# Reading a minibinder's interface with a YdhG-like protein

The target was a bacterial YdhG-like domain-containing protein, possibly a single domain of it.

Target sequence: MVQSKAKTIPSYLKEITPQNKKLIQEVREVILKNIDPLFEENMNWGMISYEIPLKIYPDTYNKKPLMYMALAAQKNNISLYLMCTYQNEKLNDQLLKGFDNIDKKPNMGKSCIRFKQTEDIPLKVIGKIIKKITLKKFIKNFEEAISSKIRNCD

The starting design was a helical minibinder of 63 residues: MSELDEDVIDHLKQDYGVEEKEIRKLLKKIKDYPDMEEIISNYEDGFIAMAMFLQEAQAVLER

Co-folded model of the target and the binder:
């Protein structure tokens, strides 16, 4: 399994095909327009990552920045990771309704949307979902999930 | 077959075109490492994405 070793977004965009660069930049524009600006855009995990800097929230399980979103060109598709829908049934339902409204079948993993062209995903709905979750709200949701898991293990 | 197994098979087949037989060998191998217990838990709890899980798993295999 080969993940990008690029350390900057400009270097990453030079590695990928012109077609994938165009698609990545389209989605990236929607993310940047809607995301809480307190999230930091970096190259991490072989992806364009939107994450909470460790100086803001250092208490993570793996000592690495907590990831809210990520975007990558894979071998067979582009993948958009959107972590907030995984633990929020209302946001996940909103996303699925977005696909229904454009008459497209979702190709999704656990927290990942796969696509080959931007017309296959509901970009406007995705932008609305991104906007609903601020950095502070995402931290709160993360901490609530940890507390719930600890109680369930007792 | 666990939810983790299904997710890894789905991801590596779709995104990378890896043969399912090889993926199942990988899954069996990584589960033998004690260091994988926390990484699996973090994935199952939704704290890390599949791409992060796979990178962490590869780091464990290379130790």
């Amino acid at each position: 399994m080969v993940q990008s070793k690029a350390k900057t977004i400009p270097s990453y965009l030079k590695e990928i095909t012109p077609q994938n660069k165009k698609l990545i930049q389209e989605v990236r524009e929607v993310i940047l327009k809607n995301i809480d600006p307190l999230f930091e855009e970096n190259m991490n995990w072989g992806m364009i990552s939107y994450e909470i800097p460790l100086k803001i929230y250092p208490d993570t399980y793996n000592k690495k920045p907590l990831m809210y979103m990520a975007l990558a060109a894979q071998k067979n598709n582009i993948s958009l990771y959107l972590m907030c829908t995984y633990q929020n049934e209302k946001l996940n339902d909103q996303l699925l309704k977005g696909f229904d409204n454009i008459d497209k079948k979702p190709n999704m993993g656990k927290s990942c949307i796969r696509f080959k062209q931007t017309e296959d995903i509901p970009l406007k709905v995705i932008g609305k979902i991104i906007k609903k979750i601020t950095l502070k709200k995402f931290i709160k949701n993360f901490e609530e999930a940890i507390s719930s898991k600890i109680r369930n293990c007792d | 077959m666990s939810e983790l197994d299904e997710d890894v098979i789905d991801h590596l087949k779709q995104d990378y075109g890896v043969e399912e037989k090889e993926i199942r060998k990988l899954l069996k191998k990584i589960k033998d490492y004690p260091d994988m217990e926390e990484i699996i838990s973090n994935y199952e709890d939704g704290f890390i994405a599949m791409a992060m899980f796979l990178q962490e798993a590869q780091a464990v295999l290379e130790r």

The site on the target combined a polar stretch around Gln74, Asn77 and Arg114 with an aromatic, methionine-rich surface including Trp45, Met47, Tyr61, Met67 and Tyr81. A helix carrying Phe142 and Lys149 bordered it.

All structures and binding effects here came from computation rather than measurement. Each mutant was compared with the parent sequence, the best design up to that point. Every replacement was in the binder.

## 1. Asp45Asn

Asp45, in helix 3, formed a salt bridge with target Lys149 and a backbone hydrogen bond with Gln87. Its replacement was predicted to be neutral and was not kept. Asn45 only grazed target Tyr86 and Gln87, suggesting that the salt bridge was dispensable.

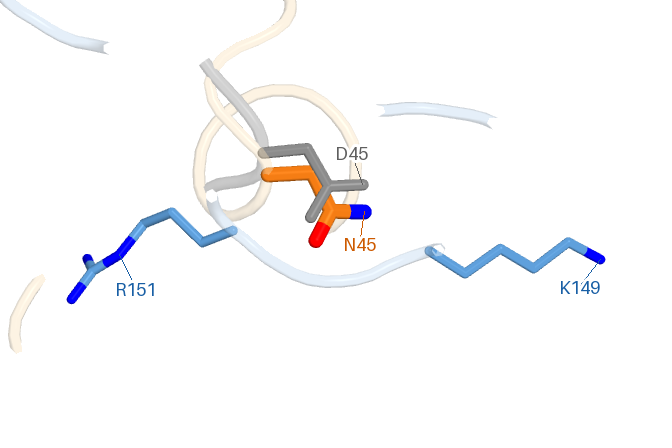
Asp45Asn near target Lys149 and Arg151, with the old side chain gray, the new one orange and target residues blue. Throughout, dashed lines are the polar contacts of just the one model drawn; the text counts only contacts that most of the models share.

## 2. Gln55Met + Glu56Tyr

In helix 4, Gln55 hydrogen-bonded to target Gln3 and lay against Trp45, while Glu56 brushed Trp45 and Asn62. The pair was computed to be strongly unfavorable. No reliable binding mode emerged, so lost hydrogen bonding and added bulk both remained possible causes.

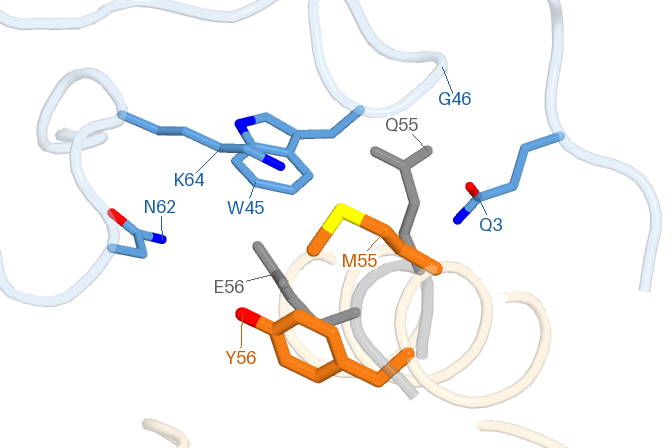
Gln55Met + Glu56Tyr, overlaid on the parent's pose, near target Gln3, Trp45 and Asn62.

## 3. Asp15Pro + Glu38Tyr

Asp15, in helix 1, paired with target Arg114 and hydrogen-bonded to Asn77 and the backbone of Lys75 and Asn76. Glu38, in helix 3, had no stable partner. This mutant came out far behind in the prediction, its placement uncertain. Proline lacks both charge and a backbone NH, making it the likelier cause.

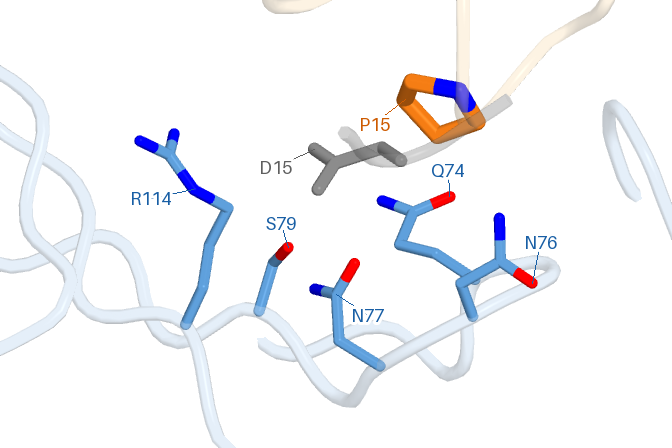
Asp15Pro beside target Gln74, Asn76, Asn77 and Arg114.

## 4. Tyr16Lys + Glu56Asp

Tyr16, in helix 1, touched target Met1 and hydrogen-bonded to Gln74; Glu56 made only glancing contacts. The replacements were predicted to be harmless, but the parent stayed. Lys16 preserved the Gln74 bond and Asp56 gained one to target Tyr61, so the aromatic ring seemed unnecessary.

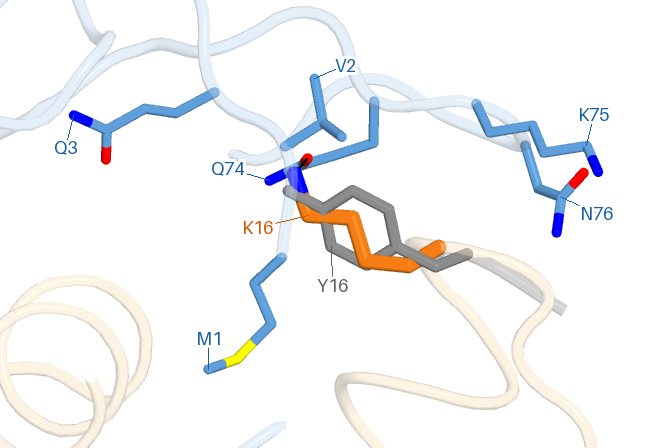
Tyr16Lys beside target Met1, Gln3 and Gln74.

## 5. Met52Arg + Glu56Gln

Met52, in helix 4, rested on target Trp45 and Met67, with Glu56 at the margin. The prediction was severely deleterious and gave no dependable pose. Placing a charge against those nonpolar residues was plausibly costly, although Gln56 may have contributed.

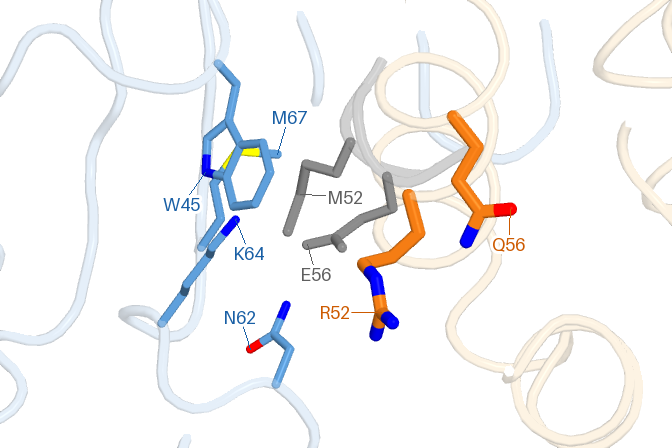
Met52Arg + Glu56Gln, overlaid on the parent's pose, near target Trp45, Asn62 and Met67.

## 6. Asp7Phe + Met52Leu

Asp7, in helix 1, skimmed target Lys110, and Met52 contacted Trp45 and Met67. This combination was predicted to be very harmful. The complex could not be modelled with confidence. Perhaps position 52 needed methionine's flexible shape as well as its hydrophobicity, but Phe7 could also have been responsible.

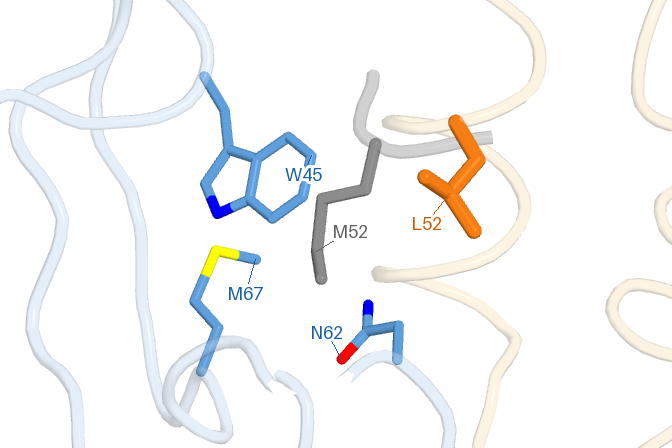
Met52Leu, overlaid on the parent's pose, near target Trp45 and Met67.

## 7. Ser41Glu

Ser41, in helix 3, had no lasting contact with the target. The replacement was predicted to be beneficial, and this mutant became the parent sequence. Glu41 formed a salt bridge with target Lys149, probably helped by its length and complementary charge. Binder Glu38 also settled against target Tyr61.

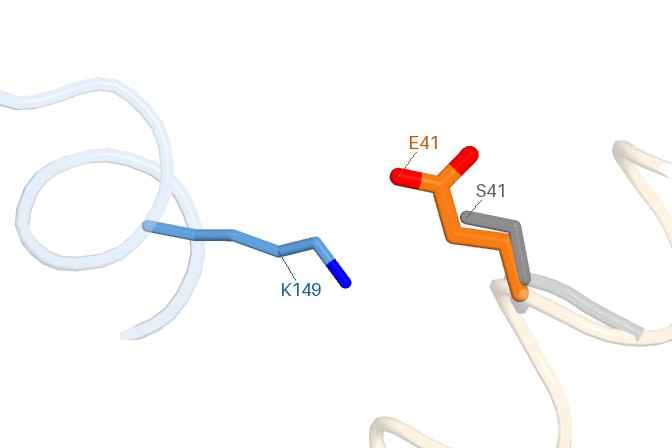
Ser41Glu beside target Lys149.

## 8. Asp45Glu + Gln55Met

Asp45 paired with target Lys149, while Gln55 contacted Gln3 and Trp45. Together the replacements were computed to be highly unfavorable. Glu45 lost the salt bridge. Met55 kept its packing, but both its hydrogen bond to target Gln3 and that of binder Ala51 vanished. Since mutant 1 had tolerated losing the bridge, the Gln3 losses looked more important.

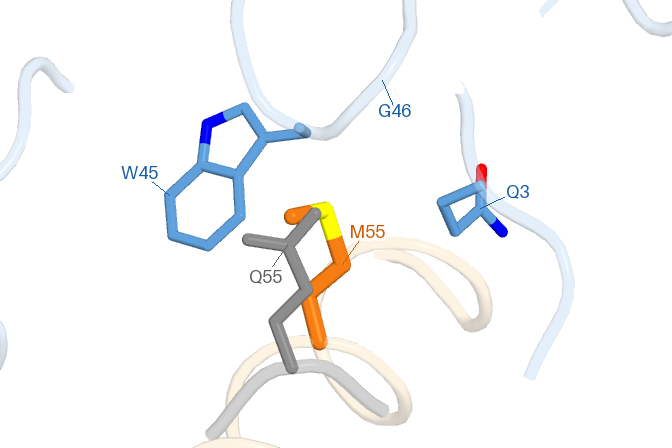
Gln55Met beside target Gln3, Trp45 and Gly46.

## 9. Glu38Met + Glu56Asp

In this parent, Glu38 lay against target Tyr61 and Glu56 formed a salt bridge with Lys64. The mutant fell far behind in the prediction, with no trustworthy pose. Asp56 had been tolerated in mutant 4, which cast suspicion on Met38, though the parent had since changed.

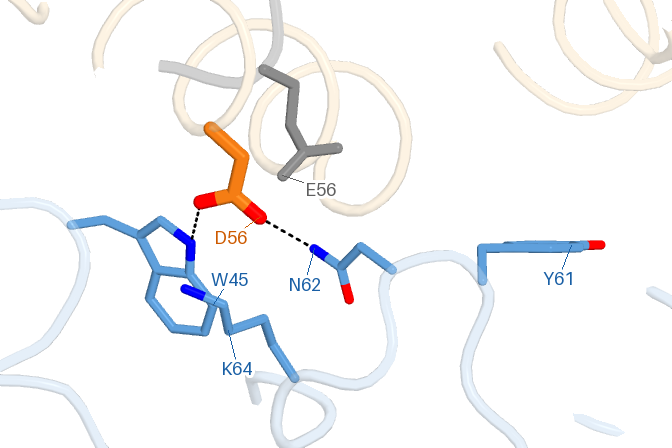
Glu56Asp near target Tyr61, Asn62 and Lys64.

## 10. Asp15His + Tyr16Glu

Asp15 held its salt bridge with target Arg114, while Tyr16 now only brushed the target's N-terminus, Gln74 and Lys75. The pair was predicted to be deleterious. His15 hydrogen-bonded to target Ser79 and Arg114 but lost the salt bridge and the Lys75 backbone bond; Glu16 made little contact. Hydrogen bonds may have been a poor substitute for charge pairing.

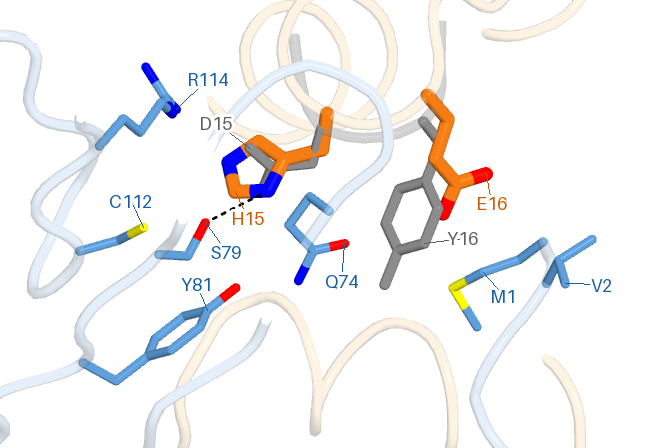
Asp15His + Tyr16Glu near target Met1, Gln74, Ser79 and Arg114.

## 11. His11Glu + Asp45Asn

His11, in helix 1, lightly touched target Tyr81 and Arg114, and Asp45 paired with Lys149. This mutant came out ahead in the prediction and became the parent. Glu11 hydrogen-bonded to target Tyr81 and leaned on Lys110, while Asn45 still touched Lys149. Asn45 alone had been neutral in an earlier parent, so an acid suiting these basic surroundings was the likelier explanation.

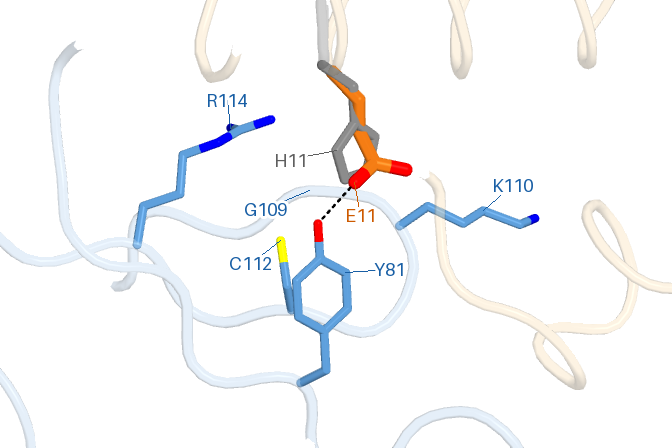
His11Glu near target Tyr81, Lys110 and Arg114.

## 12. Phe47Leu

Phe47, in the loop between helices 3 and 4, nestled against target Gln87, Phe142, Ala145 and Ile146. This single replacement was predicted to be very harmful. Leu47 retained only Phe142, suggesting that the smaller side chain could not fill the space the ring had occupied.

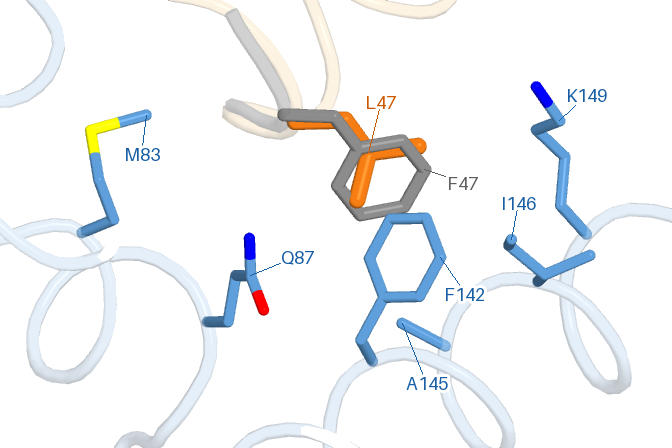
Phe47Leu among target Gln87, Phe142, Ala145 and Ile146.

## 13. Asp10Ala + Asn42Asp

Asp10, in helix 1, formed a salt bridge with target Arg114, and Asn42, in helix 3, rested on Tyr61. The computed effect was strongly unfavorable, leaving the binding mode unresolved. Removing a partner of Arg114 could have been the cause, as could adding a charge beside Tyr61.

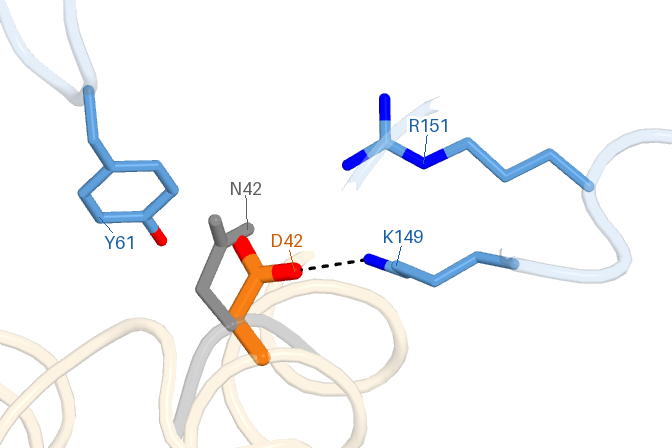
Asn42Asp near target Tyr61, Lys149 and Arg151.

## 14. Asp15Glu + Met50Phe

Asp15 bonded to target Lys75, Asn77 and Arg114; Met50, in helix 4, grazed Tyr81. The mutant came out behind in the prediction. Glu15 kept those bonds and added one to target Ser79, and Phe50 still hardly reached Tyr81. The contacts did not explain the decline.

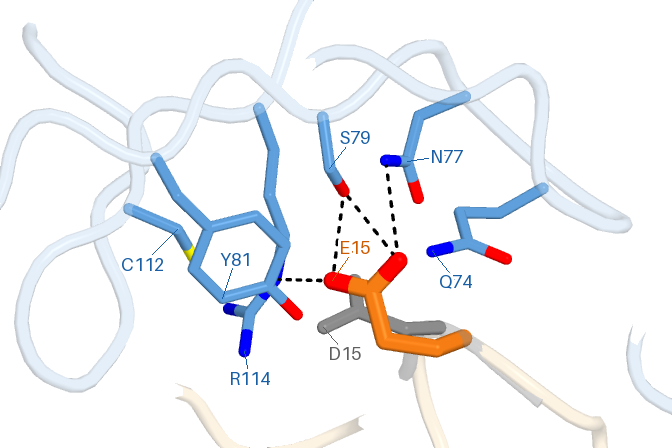
Asp15Glu near target Asn77, Ser79 and Arg114.

## 15. Ala49Ile + Gln55Leu

Ala49, in the loop, sat against target Tyr81, while Gln55 hydrogen-bonded to Gln3 and touched Trp45. These replacements were predicted to be severely deleterious, and no convincing complex formed. Leucine, like methionine earlier, could not supply glutamine's hydrogen bond, and the branched Ile49 may also have fitted poorly.

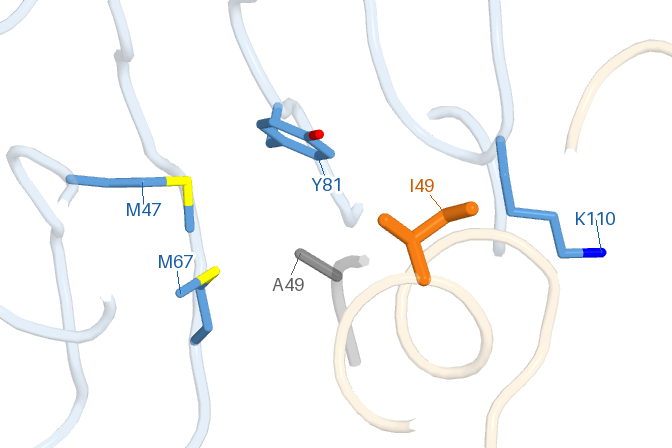
Ala49Ile, overlaid on the parent's pose, near target Met47, Met67 and Tyr81.

## 16. Ala49Asn + Ala51Gly

Ala49 touched target Tyr81. Ala51, in helix 4, contacted Trp45 and Met47 and made a backbone hydrogen bond with Gln3. The pair was predicted to be helpful and was kept. Asn49 reached target Met47, Met67, Tyr81 and Met83, while Gly51 retained just the backbone bond. Removing a methyl group may have let Asn49 settle more fully, but neither replacement was tested alone.

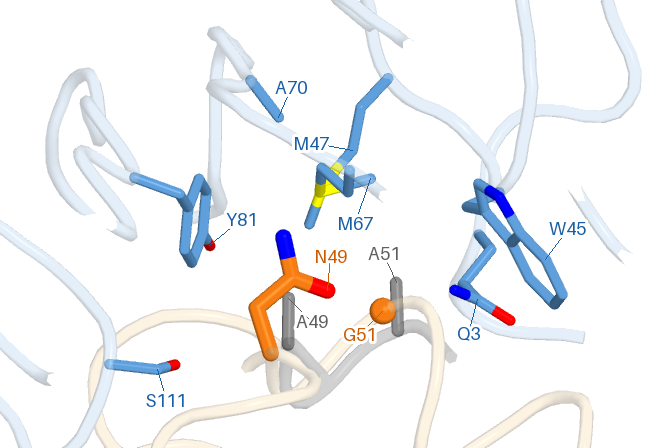
Ala49Asn + Ala51Gly among target Gln3, Trp45, Met47, Met67 and Tyr81.

## What the target wanted from a binder

The best design carried His11Glu + Ser41Glu + Asp45Asn + Ala49Asn + Ala51Gly. It came out far ahead of the start in the prediction, with a confidently modelled interface.

Final sequence: MSELDEDVIDELKQDYGVEEKEIRKLLKKIKDYPDMEEIIENYENGFINMGMFLQEAQAVLER

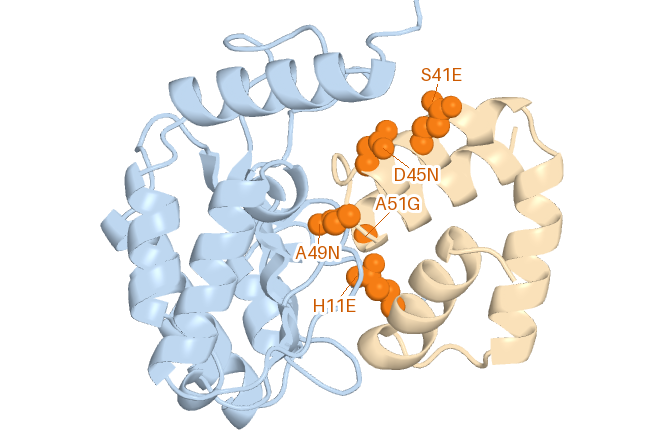
The final complex, with the target pale blue, the binder pale orange and side chains differing from the start as orange spheres.

The predictions favored acidic binder residues facing target Lys110 and Arg114: Asp10, Glu11 and Asp15. They also favored Glu41, although its Lys149 salt bridge was absent from the final model. Position 45 needed no charge.

The clearest packing preference was for Phe47 against target Phe142, Ala145 and Ile146. Asn49 with Gly51 suited the surface around target Tyr81. Keeping Met52 and Gln55 against target Trp45 was also favored, although these were only ever replaced alongside other residues.

The predictions argued against shrinking Phe47 to leucine and, less directly, against replacing Asp15 or Met52 or putting nonpolar side chains at 38 or 55.